# How a nanobody's side chains meet ribosomal protein eS24

The starting design was a nanobody against eS24, a small ribosomal subunit protein from unclassified Candidatus Altiarchaeales.

Target sequence: MEIEILSEKENPLLKRKEINFRAIYKGATPNINELRTKLIQVLKSDASLTVVDTLKSEFGRTAAKGYAKIYENSDALSIEPEHIIKKNSLTVKEEASKENKEVVQNG

Starting nanobody: QVQLVETGGGLVQPGGSLRLSCTASGFTFSRKAMTWYRQAPGKQRELVAVIFALKGETNYTDSVRGRFTISRDNTKNMVYLQMNSLKPEDTAVYYCNVGNGSSWGQGTQVTVSS

Here is the predicted structure of the unmutated complex.
């Protein structure tokens, strides 16, 4: 699979870079994890701060156009709707609470 | 549905101050970044300020940095824009929004004129 970067735009107010790209592949459309992995390699970005927003297959081609965002920090991810965060398998974490590491049950 | 109601606009002389308020509903306010936009006549709507949800970091467009302050009150689901040292070029309709902006209220008119 090949990633073609179509445009890059800085958005300093929202603390992110906005990316339009095309994924070019052979065979079936890649899953989002394969796409994210390759895109992050091409962009040399932090996986925990990289969001793939949309992906649209191009009719009659083994290619898709996508929109992605690279945030400067985890707080800036609060711009994103929860369904986009979940789609990218991200977590918005900032609270490493106390030394209590066995709080897995209190959820 | 997301609902946003802006208040606090008015007519003020250059160098004056105004405080805008925005009441928000229809989403989990404390988890979302909030924004202020403005639109002057004949111009595109522009992002003015943002306040992020988790750490409350703020950012501003260069033309207002140091004069405007965005803040939020998660207990009241309100976001504010304190506007100091106002200039004629700040004249616009001001809108709050959630995140990247997709639902718009009526806005509040700010006019800076001598």
């Amino acid at each position: 699979m090949e990633i073609e970067i179509l445009s890059e735009k800085e958005n300093p107010l929202l603390k992110r870079k906005e990316i339009n790209f095309r994924a070019i592949y052979k065979g079936a459309t890649p899953n989002i994890n394969e796409l994210r992995t390759k895109l992050i390699q091409v962009l040399k970005s932090d996986a925990s701060l990289t969001v793939v927003d949309t992906l649209k297959s191009e009719f009659g081609r083994t290619a898709a156009k996508g929109y992605a965002k690279i945030y400067e920090n985890s707080d800036a991810l609060s711009i994103e709707p929860e369904h986009i965060i979940k789609k990218n398998s991200l977590t918005v974490k900032e609270e490493a609470s106390k030394e209590n590491k066995e709080v897995v049950q209190n959820g | 549905q997301v609902q946003l109601v802006e208040t606090g606009g008015g007519l003020v002389q250059p160098g004056g101050s105004l405080r805008l308020s925005c009441t928000a509903s229809g989403f989990t306010f404390s988890r979302k970044a909030m924004t202020w936009y403005r639109q002057a006549p004949g111009k595109q709507r522009e992002l003015v300020a943002v306040i992020f949800a988790l750490k409350g970091e703020t950012n501003y467009t260069d033309s207002v940095r140091g004069r405007f302050t965005i803040s939020r009150d998660n207990t009241k689901n309100m976001v504010y824009l304190q506007m100091n040292s106002l200039k004629p070029e700040d004249t616009a309709v001001y809108y709050c929004n959630v995140g990247n902006g997709s639902s718009w209220g009526q806005g509040t008119q700010v006019t800076v004129s001598s």

Every structure and effect described here was predicted, and none was measured. Numbering is sequential along each chain, and residues belong to the nanobody unless labelled as the target's.

The binding loop CDR1 lay along target Ser78 to Glu80, where a helix ends. CDR2 stretched from that helix to target Pro12 through Lys15, while CDR3 reached target Arg16. Each candidate was built on the working design, the best so far, and compared with it.

## First positions in the binding loops

The first candidate carried A33F. Ala33 had rested against target Ser78 and Ile79, with a backbone hydrogen bond to the serine. Predicted affinity fell steeply. No reliable pose emerged, possibly because a ring could not fit where the backbones met.

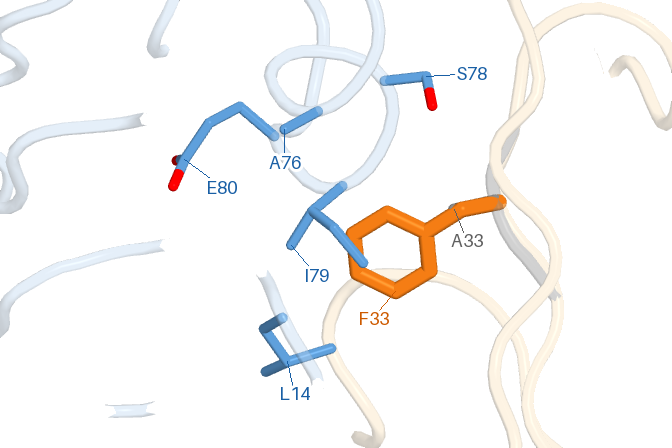
A33F overlaid on the earlier pose, with the old side chain gray, the new one orange and target residues, including Ser78 and Ile79, blue. The close-ups each come from a single predicted structure, whose polar contacts are dashed; only those that persist from model to model count as bonds in the text.

E57W replaced a glutamate that formed a salt bridge with target Lys15. This candidate was predicted to bind more weakly. Its placement was uncertain, but neutral tryptophan presumably could not replace the attraction between opposite charges.

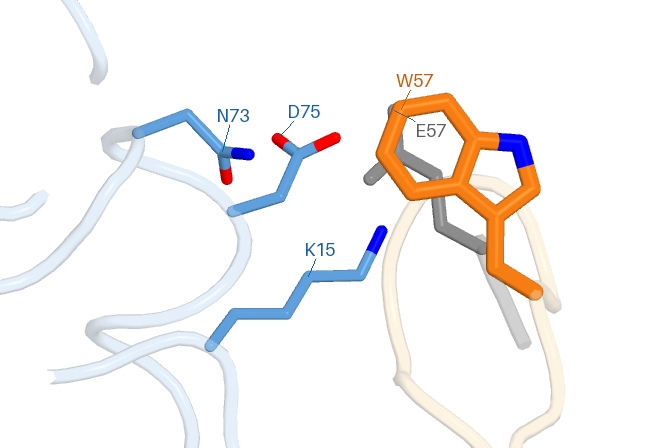
E57W beside target Lys15, Asn73 and Asp75.

N59I/N100I changed Asn59, which hydrogen-bonded to the backbone of target Pro12 and touched target Leu13, and Asn100, which hydrogen-bonded to target Arg16. The pair was predicted to be deleterious, and the pose was unresolved. Isoleucine side chains cannot form hydrogen bonds, so either substitution could have been responsible.

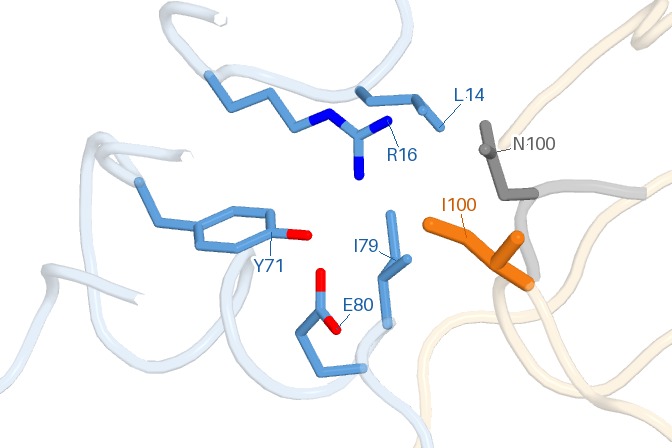
N100I near target Leu14, Arg16 and Ile79.

L54K/N100S altered Asn100 again, together with Leu54, which lay against target Asp75 and Glu94 and bonded to the aspartate through its backbone. Predicted affinity rose, and this became the working design. Lys54 kept those contacts, while Ser100 lost target Arg16 and only grazed target Ile79. Lysine may have suited its acidic neighbours, though its effect was not isolated.

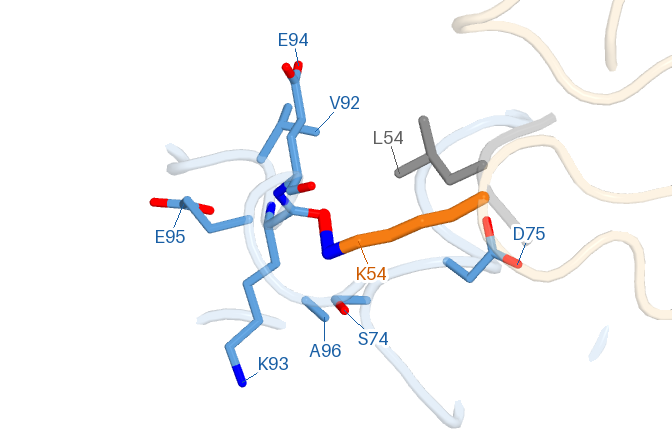
L54K with target Asp75, Lys93 and Glu94.

S100Q then replaced the serine that grazed target Ile79. The candidate was predicted to bind more tightly and was carried forward. Gln100 hydrogen-bonded to target Arg16, nestled against target Leu14 and Ile79, and formed a backbone bond with the latter. Its extra length probably let it pack while its amide reached the arginine.

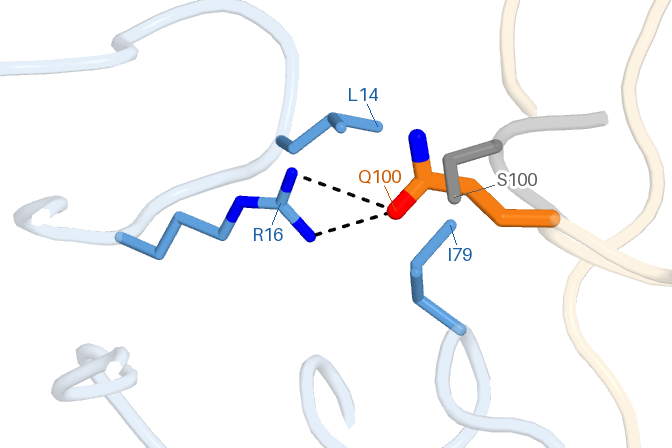
S100Q among target Leu14, Arg16 and Ile79.

## Around the end of the target helix

In K32R/K54H, the outgoing Lys32 had hydrogen-bonded to the backbone of target Ser78 and Glu80. Lys54 had contacted target Asp75 and, by then, the backbone of target Lys93. The pair was expected to enhance affinity and joined the working design. Arg32 kept the lysine's bonds, added the backbone of target Ile79 and leaned on target Pro81, while His54 held only target Asp75. Arginine's broad hydrogen-donating group plausibly suited the carbonyls exposed at a helix end, although histidine may also have contributed.

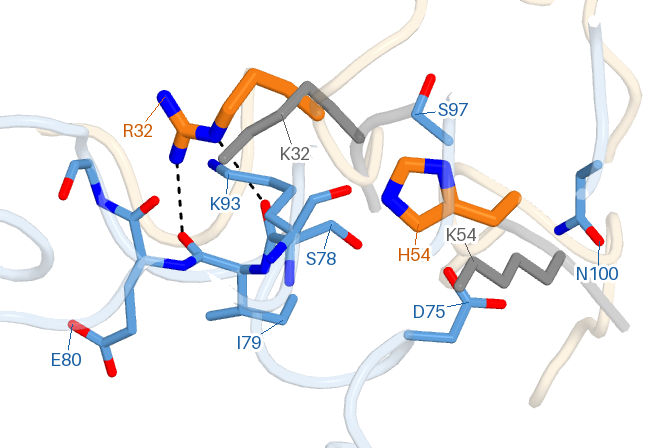
K32R and K54H with target Asp75 and Ser78 through Pro81.

A33Y/Q100E changed the alanine against target Ser78 and Ile79 and the glutamine contacting target Leu14 and Arg16. Predicted affinity was much lower, with no dependable pose. Glutamate might in principle pair with arginine, so crowding by tyrosine, echoing A33F, seemed the likelier cause.

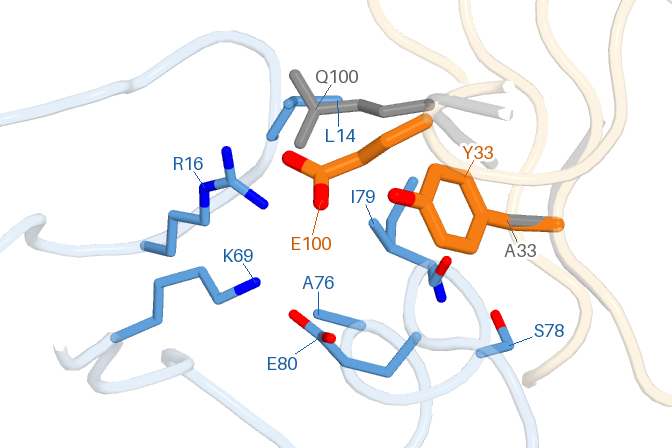
A33Y and Q100E overlaid on the earlier pose, near target Arg16, Ser78 and Ile79.

R32L exchanged the arginine bonded to the backbone of target Ser78 through Glu80. It was expected to reduce affinity greatly. Leu32 merely brushed the target, and the nanobody shifted: Ala33 lost a bond to target Ser78, Phe52 its packing against target Ile79, and Ala53 its bond to target Asp75. The arginine's hydrogen bonds had apparently helped seat both CDR1 and CDR2.

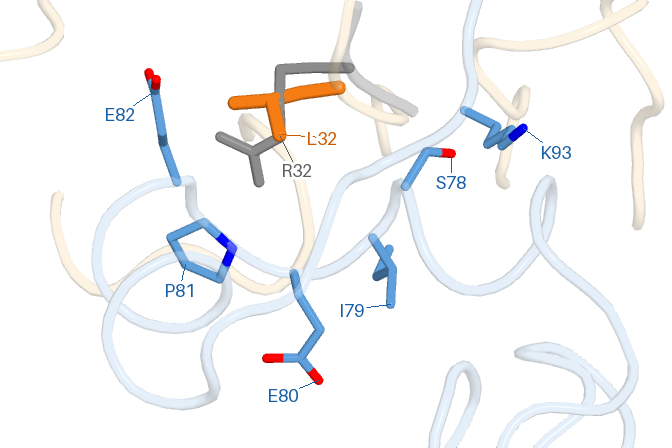
R32L beside target Ser78, Glu80 and Pro81.

R31H/A33Q replaced Arg31, salt-bridged in the working design to target Glu82 and Glu94, and Ala33, beside target Ser78. The candidate was predicted to bind far more weakly and could not be placed with confidence. Glutamine may have been too large, though the lost salt bridges could also have mattered.

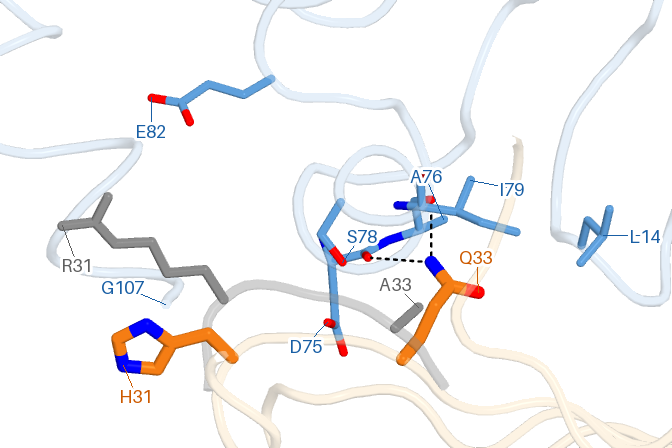
R31H and A33Q with target Ser78, Ile79 and Glu82.

## The surface from target Pro12 to the helix

F52L/K55R changed Phe52, whose ring spanned target Leu14, Lys15, Asp75, Ala76 and Ile79, and Lys55, whose backbone bonded to target Asp75. Predicted affinity fell. Leu52 no longer reached target Leu14 or Lys15. Arg55 rested on target Asp75, but positions 53 to 55 lost their backbone bonds to it. Leucine was perhaps too small to bridge this surface, although either substitution could have disturbed the loop.

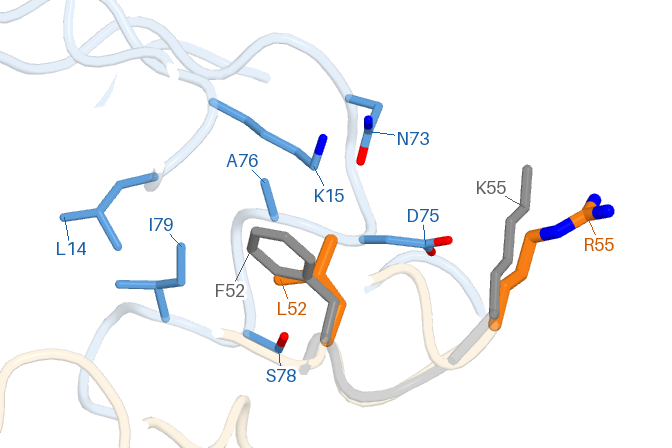
F52L and K55R near target Leu14, Lys15, Asp75 and Ile79.

R32Y put a ring in place of the arginine that bonded along target Ser78 to Glu80. It was predicted to be deleterious. Tyr32 only skimmed target Ser78, Glu80 and Glu82, suggesting that a hydroxyl on a rigid ring could not reproduce arginine's bonding.

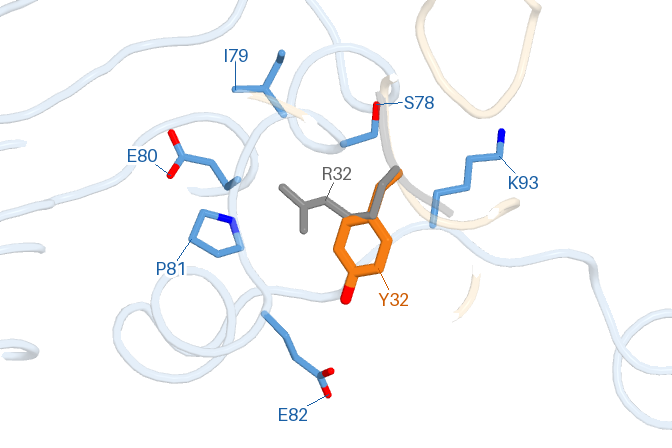
R32Y beside target Ser78, Glu80 and Glu82.

With F52K, lysine replaced the ring lying across target Leu14, Ala76 and Ile79. Predicted affinity fell sharply, and no convincing pose was found. Burying a charge on this largely nonpolar patch, close to target Lys15, was probably costly.

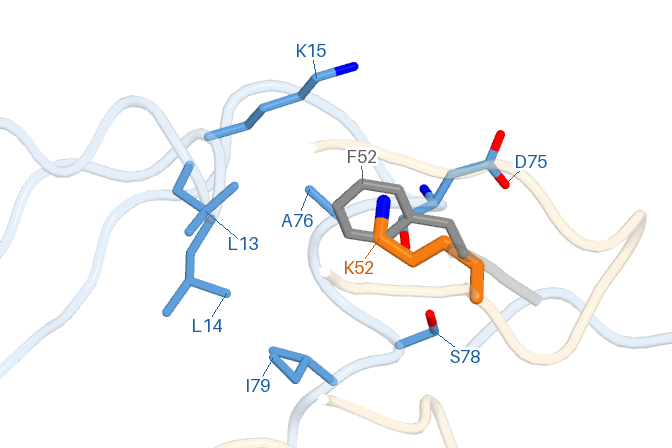
F52K among target Leu14, Lys15, Ala76 and Ile79.

A33L/N59W altered Ala33, against target Ser78 and Ile79, and Asn59, now bonded to the backbone of target Pro12 and Leu13. This candidate was predicted to bind much more weakly. Its position remained unclear, but the result fitted a shortage of room at position 33, perhaps compounded by losing the amide.

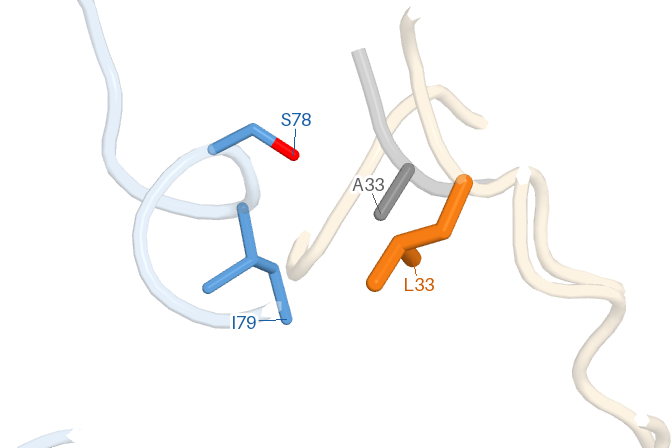
A33L next to target Ser78 and Ile79.

K55F/N59Y introduced rings at Lys55, backbone-bonded to target Asp75, and Asn59, the partner of target Pro12 and Leu13. The pair was predicted to be strongly deleterious. Without a trustworthy pose the cause stayed open, although removing the Asn59 amide again accompanied a loss.

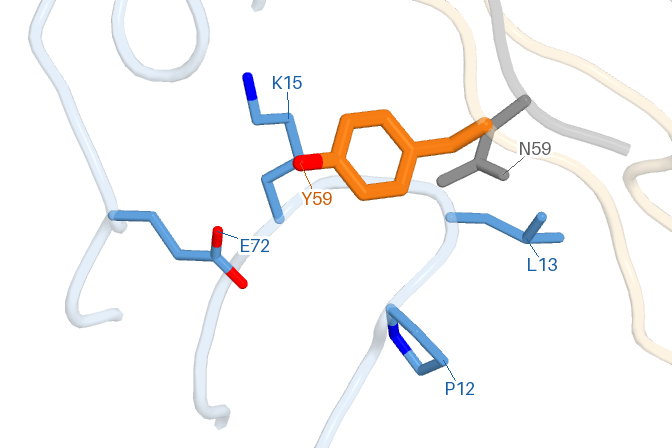
N59Y near target Pro12, Leu13 and Lys15.

## CDR3 and the neighbouring loops

Q100Y replaced the glutamine that touched target Leu14 and hydrogen-bonded to target Arg16. Predicted affinity was lower. Tyr100 kept the leucine contact but lost the bond, so packing alone seemed a poorer match for this partly polar site.

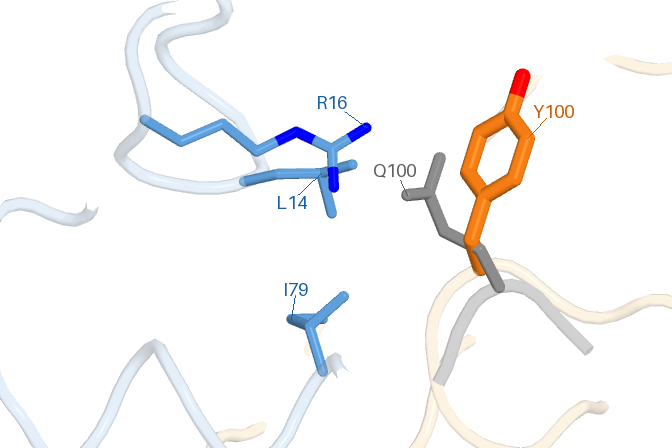
Q100Y with target Leu14, Arg16 and Ile79.

R31Y/Q100W changed the same glutamine and the arginine paired with target Glu82 and Glu94. Together they were expected to reduce affinity substantially. No pose could be assigned reliably, so contacts offered no explanation.

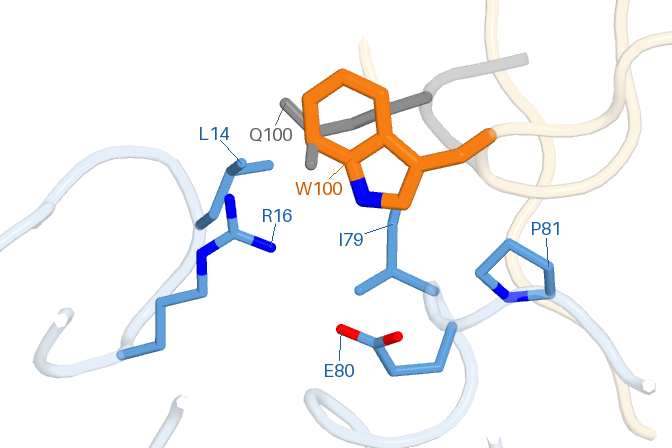
Q100W near target Leu14, Arg16 and Ile79.

R31Y alone replaced that partner of target Glu82 and Glu94, leaving Gln100 in place. It was predicted to be roughly neutral and was not adopted. Tyr31 traded the salt bridges for contact with target Val92. Those bridges therefore seemed replaceable, which pointed to tryptophan as the main liability in the preceding pair.

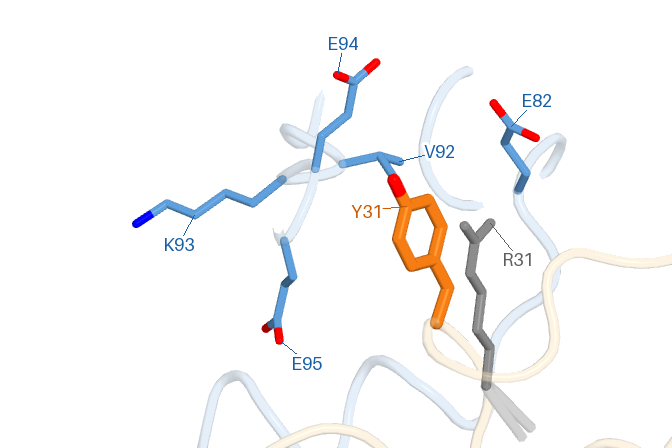
R31Y with target Glu82, Val92 and Glu94.

F52H/G56A altered the ring spanning target Leu14 and Ile79 and a glycine in faint contact with target Asp75. Predicted affinity was far lower, and the binding arrangement was uncertain. Histidine may have been too polar, or alanine may have strained the loop.

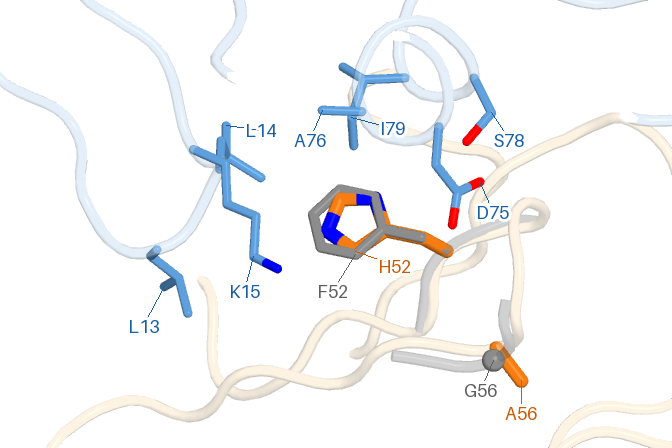
F52H and G56A overlaid on the earlier pose, near target Leu14, Asp75 and Ile79.

## The whole interface

The best design overall came from the K32R/K54H candidate and differed from the start by K32R/L54H/N100Q. It was predicted to bind far more tightly than the starting nanobody, with moderate confidence in the modelled interface.

Final nanobody: QVQLVETGGGLVQPGGSLRLSCTASGFTFSRRAMTWYRQAPGKQRELVAVIFAHKGETNYTDSVRGRFTISRDNTKNMVYLQMNSLKPEDTAVYYCNVGQGSSWGQGTQVTVSS

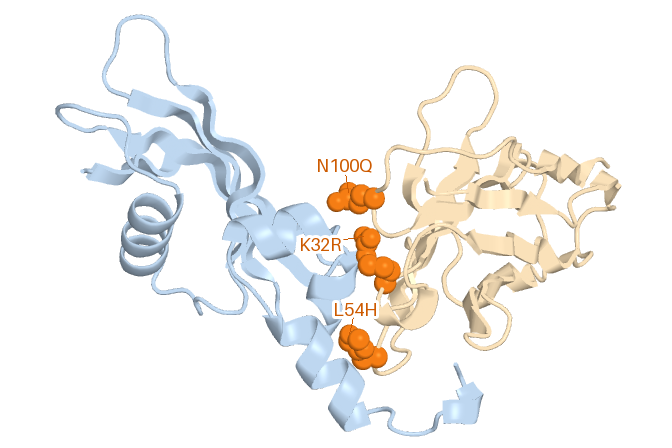
The final complex, with the target pale blue, the nanobody pale orange and the side chains changed by K32R/L54H/N100Q as orange spheres.

The predictions favored a binder that hydrogen-bonded to the target's backbone around a small nonpolar patch. At the helix end, they preferred arginine at position 32 and a small residue, alanine, at 33. Phenylalanine at 52 covered the patch, and glutamine at 100 combined packing with a bond to target Arg16. They also supported keeping an acid at 57 and an amide at 59, though the latter was only changed in pairs. Position 31 tolerated tyrosine, and position 54 kept its backbone bond with leucine, lysine or histidine. The changes to avoid, on these predictions, were added bulk at 33, leucine or tyrosine at 32, charged or probably smaller residues at 52, and aromatic rings at 57, 100 and probably 59.